# Designing a nanobody against FtsE

The target was the bacterial cell division ATP-binding protein FtsE.

Target sequence: MITIEGLSKTYAGTGRPALNDIALQIPKGAIYGILGRSGAGKSTLIRCLNLLERPTSGRILVNGQDITQLNKAALRDYRLRTGMIFQHFNLLHARTVADNVAVPLEIAGVPRAAREARVRELLELVDLSEKAAAFPSQLSGGQKQRVGIARALAARPEVLLCDEATSALDPETTASVLALLADINQRLNLTIVLITHQLEVVKTICDHAALLEQGEIVESGKLADLLVTPWSRLRQSLLHDPQAEQEFLTRHGVQGRPLCGVA

Starting nanobody, numbered sequentially along the chain: QVQLQESGGGLVQPGGSLRLSCAASGRISDDDVLSWFRQAPGKEREFVAVAAGAGSFTFYADSVQGRFTVSRDDAKNTVYLQMNSLKPEDTAVYYCAIKKGGDYGDDYEYWGQGTQVTVSA

The two are predicted to dock like this:
Amino acid sequence: MITIEGLSKTYAGTGRPALNDIALQIPKGAIYGILGRSGAGKSTLIRCLNLLERPTSGRILVNGQDITQLNKAALRDYRLRTGMIFQHFNLLHARTVADNVAVPLEIAGVPRAAREARVRELLELVDLSEKAAAFPSQLSGGQKQRVGIARALAARPEVLLCDEATSALDPETTASVLALLADINQRLNLTIVLITHQLEVVKTICDHAALLEQGEIVESGKLADLLVTPWSRLRQSLLHDPQAEQEFLTRHGVQGRPLCGVA
Amino acid sequence: QVQLQESGGGLVQPGGSLRLSCAASGRISDDDVLSWFRQAPGKEREFVAVAAGAGSFTFYADSVQGRFTVSRDDAKNTVYLQMNSLKPEDTAVYYCAIKKGGDYGDDYEYWGQGTQVTVSA
Repeated sequence: MITIEGLSKTYAGTGRPALNDIALQIPKGAIYGILGRSGAGKSTLIRCLNLLERPTSGRILVNGQDITQLNKAALRDYRLRTGMIFQHFNLLHARTVADNVAVPLEIAGVPRAAREARVRELLELVDLSEKAAAFPSQLSGGQKQRVGIARALAARPEVLLCDEATSALDPETTASVLALLADINQRLNLTIVLITHQLEVVKTICDHAALLEQGEIVESGKLADLLVTPWSRLRQSLLHDPQAEQEFLTRHGVQGRPLCGVA
Repeated sequence: QVQLQESGGGLVQPGGSLRLSCAASGRISDDDVLSWFRQAPGKEREFVAVAAGAGSFTFYADSVQGRFTVSRDDAKNTVYLQMNSLKPEDTAVYYCAIKKGGDYGDDYEYWGQGTQVTVSA
């Protein structure tokens, strides 16, 4: 469980905080989506969660421990327990797929034989066993993201942090990667926090969501509760809009025309 | 230079528990990697558990996950292996090993002489 308390971040030389008094609770085992437009503070927030950015004030409790107070060695251990998945993959191009997946275990000092066994298991999980010896340049974007997911799982983390993990992928590949993440959440009871600007991602796999605007949490909660709340902005955005479909058909002059080939 | 001495092995019934200790003659620092290995008769030595960093990160072989717990007490220069729900397959000589300071290769620099664990009715 992640608890964010009064979290603020102001960059030096700016008159406006990037994050302002963020409060959020992420339940253990949830797929929690944080939705926002460009400039809303999403990247700052996720970077604070793994301490790539240090907040100006407030604290972040992970399983009751304030990660803002960790020393260097403890922070390294925290980062091993927190997997990170990036929009642009962030793979080591001079290393094989297998070697990329092994990096967290190398850092942790896991012996070679145990690393190799774990990597084999993970490549099976993400359906890339035949690509173990390949290099990142030989992979599609979807395959690169699957390597990133396997790497993030290597040290058996408690949390996955996904920073726009599907934004560089086409829709079919996006659906495939989201299905893998949902399967991992269910099978491993893993907490997943995803940052996205895409409503479809939230709709497809999240059970909780928050709306982030101009550094503030505007709305948050369990989607089941939000979807029955008429004034919820997330509900209004996530539910299908028949008016928009009708306007699309009208714009192309096909409103009322029968479907071709249907018997 | 670090010398390691394991203790706490013995004979135990299936389902029983043992706690192994490994005393180090030198200082254990936050950057050291502390591991347990085991070797059954006629088999290759295999990884059991590792305790890394400040002691907050642990990782286990699949065969012992959920049954064994590694811990370290850096003030006493000691690492422990709590073994619960022991099975006959856990019968082996157990070794403590340390890899000093960070970034060196795959090999552990210092090893204990081992302690025998036997699980039988």

Every structure and outcome below was computed, and none was confirmed by experiment.

## 1. V50G, A52T, S56Y and D106G

With V50G, A52T and S56Y in CDR2 and D106G in CDR3, predicted association was strongly disfavored relative to the starting design. Originally, V50 and A52 grazed the target, S56 hydrogen-bonded to target D77 and R81, and D106 formed salt bridges with target R112 and R115. The variant could not be placed reliably, and no single mutation could be blamed.

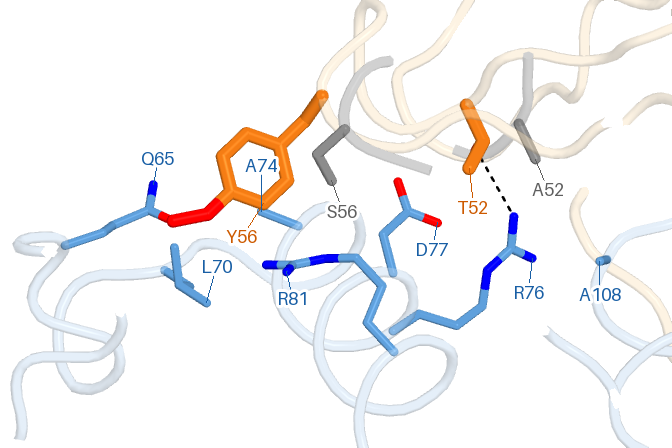
S56Y and A52T near target R76, D77 and R81, with old side chains gray, new ones orange and target residues blue. The close-ups each come from a single predicted structure, whose polar contacts are dashed; the description keeps to bonds found in a majority of the models.

## 2. S56N

Under S56N, predicted binding was essentially unaffected. Asparagine gave up serine's hydrogen bonds and only brushed target D77, suggesting that those bonds were dispensable here. The starting design remained the current lead.

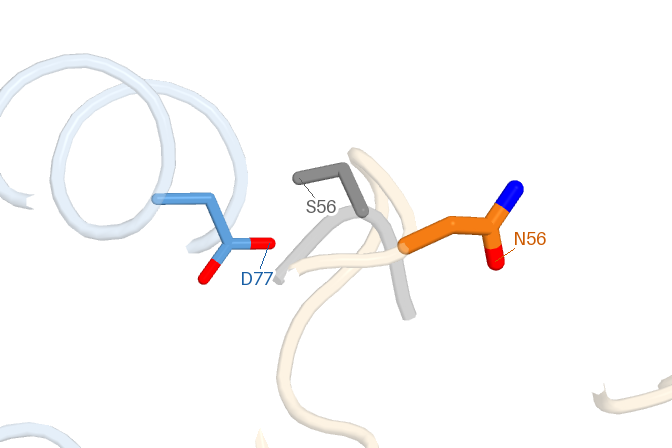
S56N beside target D77.

## 3. V33T

V33T, in CDR1, appeared to raise predicted affinity, and this design became the current lead. Threonine resembles valine in shape but carries a hydroxyl, and both lay lightly against target A108 and G109. Binder G55 and S56 gained backbone hydrogen bonds to target D77, so the benefit may have been indirect.

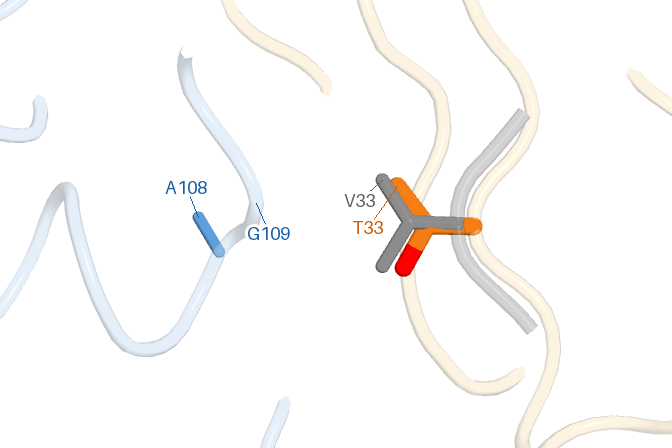
V33T beside target A108 and G109.

## 4. K99R

For the binder carrying K99R in CDR3, modelled association was on par with the current lead. Lysine had skimmed target G109. Arginine also reached E106 and I107, but made no firm contact and was not kept.

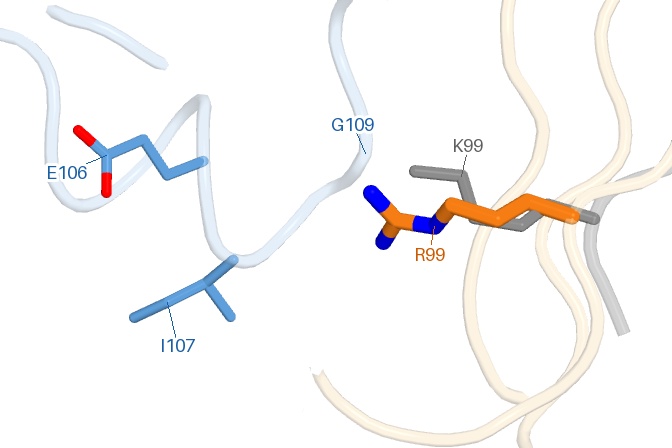
K99R near target E106, I107 and G109.

## 5. G53F, A54S, K99R and G105K

Under G53F and A54S in CDR2, with K99R and G105K in CDR3, predicted binding was better, and all four were carried forward. Like the alanine before it, S54 packed on target A73 and hydrogen-bonded to D77, but it added a bond to the A73 backbone. R99 now bonded to the backbone of target E106 and I107, despite approaching the like-charged R76. Arginine's several hydrogen-bond donors suit such carbonyls.

Neither F53 nor K105 held a steady contact. Binder Y104 gained packing on target I107, while D30 lost its packing on A73 and S56 its bonds to D77. Since K99R alone had been neutral, the gain presumably needed at least one of the other mutations.

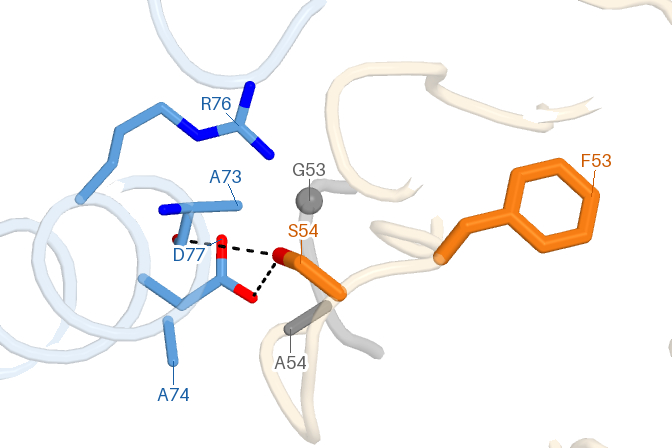
A54S and G53F near target A73, A74, R76 and D77.

## 6. D30L

D30L, in CDR1, seemed to leave predicted affinity where it was. Aspartate had lain loosely against target N71, A73 and R76, and leucine grazed only the first two. With no snug hydrophobic contact formed, leucine apparently offered little, and D30 stayed.

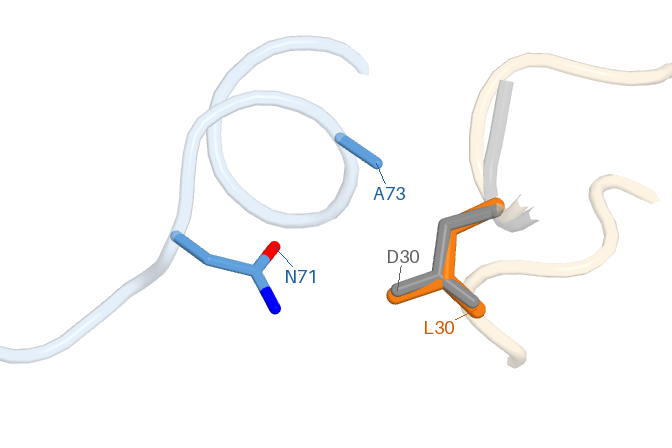
D30L near target N71 and A73.

## 7. F59Y

With F59Y in CDR2, computed association matched that of the current lead. Both rings packed on target L105, V110, A155 and R156, although tyrosine lost the contact with R118. Its hydroxyl gained no hydrogen bond, and F59 was retained.

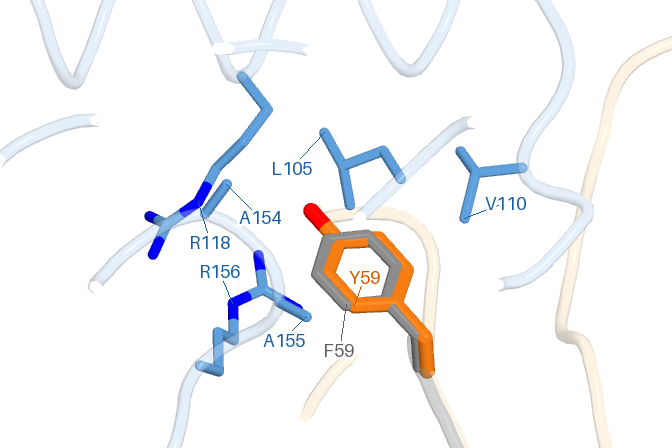
F59Y among target L105, V110, R118, A155 and R156.

## 8. V50L

Under V50L, predicted binding was worse, so valine stayed. V50 had only skimmed target A108 and V110, whereas leucine packed on G109 and V110. Binder F57 gained packing on target R81, but F47 lost its contact with V110, and R99 its bond to E106. The larger side chain may have displaced useful neighbors.

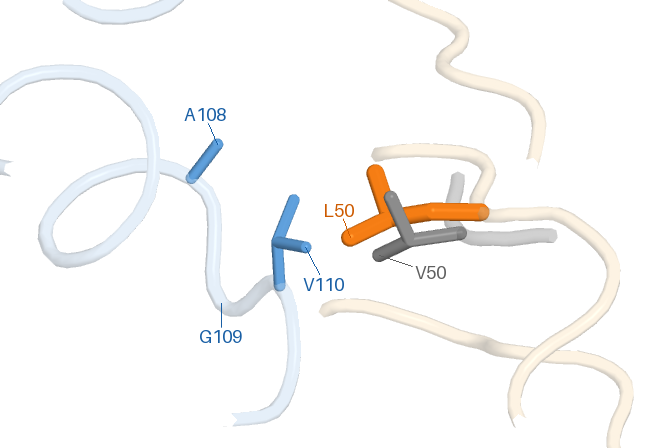
V50L beside target A108, G109 and V110.

## 9. A52T

A52T alone appeared to leave predicted affinity unchanged. Alanine had brushed target R76 and D77. Threonine packed on D77 and hydrogen-bonded to it, and binder S56 regained its bonds to that residue. Such bonds may only repay the cost of stripping water from a carboxylate. The mutation was not kept.

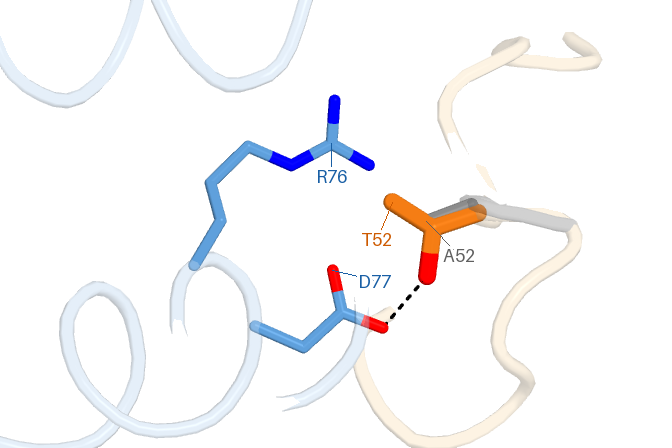
A52T beside target R76 and D77.

## 10. V50T

For the binder carrying V50T, predicted association was strongly disfavored relative to the current lead, which stood. Threonine grazed target A108 and G109 instead of A108 and V110, and binder Q65 lost a hydrogen bond to target R156. These small shifts did not explain so large a drop. Together with V50L, the result suggested that both size and nonpolar character mattered here.

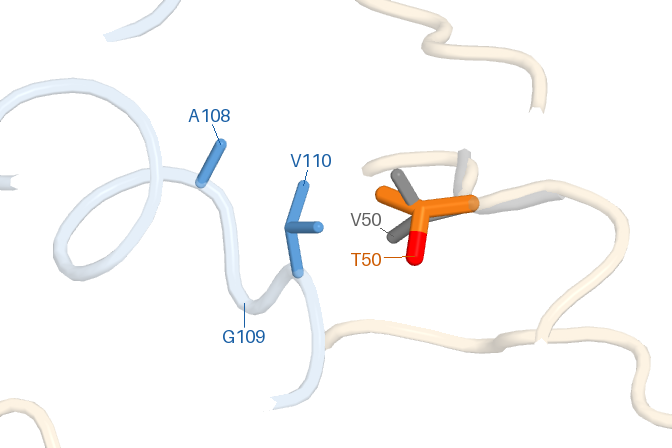
V50T beside target A108, G109 and V110.

## 11. S54Y, K105G and D106G

Under S54Y, K105G and D106G, modelled binding was better, and this design became the current lead. Y54 gave up serine's bond to target A73 but spread its ring over A73, A74 and D77, while its backbone bonded to D77. Position 105 had no steady contact either way, and G106 lost the salt bridges to target R112 and R115.

In CDR1, D30 regained packing on target A73 and made a backbone bond to R76, with which D31 formed a salt bridge. Binder F47 lost contact with target V110. Broader coverage of this target helix plausibly helped, although no mutation could be credited individually.

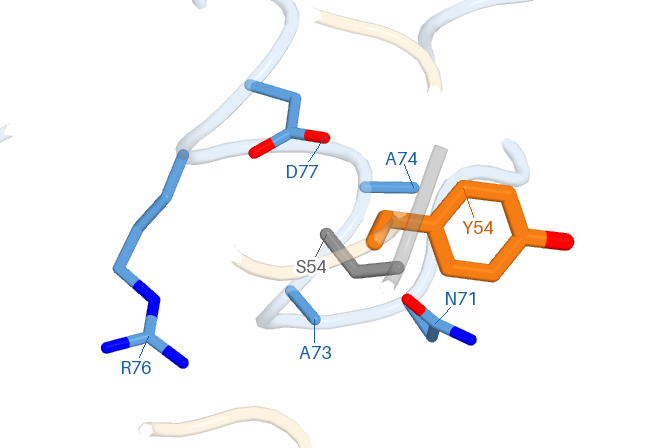
S54Y near target N71, A73, A74, R76 and D77.

## 12. F57Y

F57Y, in CDR2, seemed to leave predicted affinity higher and was carried forward. Tyrosine preserved phenylalanine's packing on target D77, L80, R81, A108 and A155, along with its backbone bond to D77. It added a hydrogen bond to the backbone of A155, the likely source of the gain. Unlike at position 59, the extra hydroxyl found a partner.

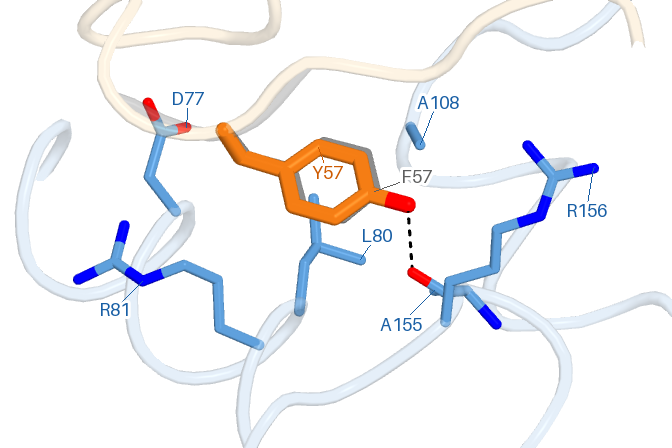
F57Y among target D77, L80, R81, A108 and A155.

## 13. D31W, Y54A, F59W and R99V

With D31W, Y54A, F59W and R99V, computed association was heavily disfavored relative to the current lead, and none was kept. W31 replaced the salt bridge to target R76 with packing, A54 lost tyrosine's packing on N71 and D77, and V99 could not maintain arginine's bonds to E106 and I107. W59 kept phenylalanine's contacts and added target A155.

Binder F53 gained contact with target L80, but F47 lost A114, and V50 and Y108 lost G109. The added packing apparently could not offset these losses, whose separate costs remained unknown.

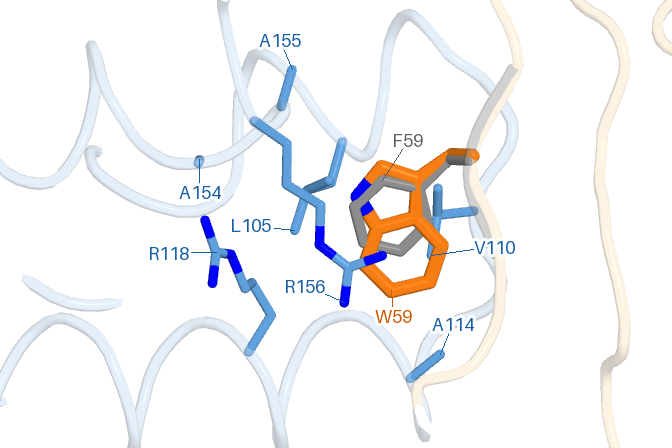
F59W among target L105, V110, R118, A155 and R156.

## 14. A52L, G55L and Y57R

Under A52L, G55L and Y57R, all in CDR2, predicted binding was far worse, and the current lead stood. Previously, A52 had sat lightly against target D77, L80 and A108, G55 had bonded to D77 through its backbone, and Y57 had packed between L80, R81 and A155. No dependable complex emerged. The leucines may have crowded the loop, and arginine may have been repelled by target R81, but these causes could not be separated.

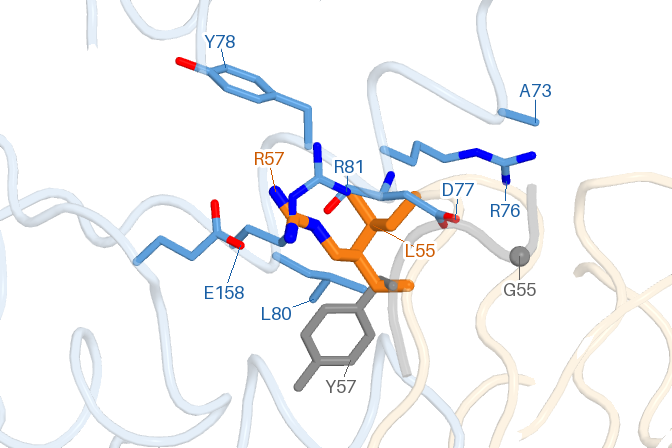
Y57R and G55L laid onto the earlier design's pose, near target R76, D77, L80 and R81.

## What the predictions favored

Design 12 was the best overall, with a confidently modelled interface and far better predicted binding than the start. It carried V33T, G53F, A54Y, F57Y, K99R and D106G.

Final sequence: QVQLQESGGGLVQPGGSLRLSCAASGRISDDDTLSWFRQAPGKEREFVAVAAFYGSYTFYADSVQGRFTVSRDDAKNTVYLQMNSLKPEDTAVYYCAIRKGGDYGGDYEYWGQGTQVTVSA

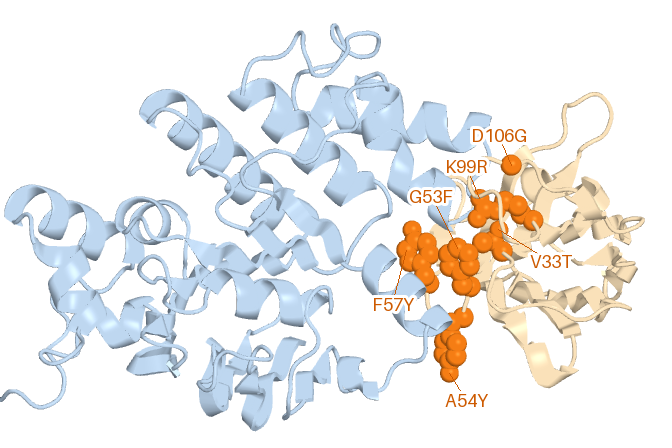
The final complex, with the target pale blue, the binder pale orange and side chains that differ from the start as orange spheres.

The predictions favored a CDR2 whose backbone, from positions 53 to 57, hydrogen-bonded to target D77. Aromatic side chains surrounded this anchor: F53 eventually settled against target A73, R76 and I107, Y54 covered A73 and A74, and Y57 packed on L80 and R81 while bonding to A155. Position 59 accepted phenylalanine or tyrosine against target L105 and V110, and framework F37 and F47 covered target P111.

Favored designs also paired D31 with target R76, R99 with the E106 and I107 backbone, and Y60, D62 and Q65 with R156. Threonine was preferred to valine at 33, whereas the salt bridges of D106 were expendable.

The models argued against replacing V50 with a larger or polar residue, against combining bulky residues at 52 and 55 with arginine at 57, and against stripping the contacts of D31, Y54 and R99 together. Extra contacts alone did not guarantee higher predicted affinity, and the clearest single gain in contacts came from a hydroxyl that reached a partner while its ring stayed packed.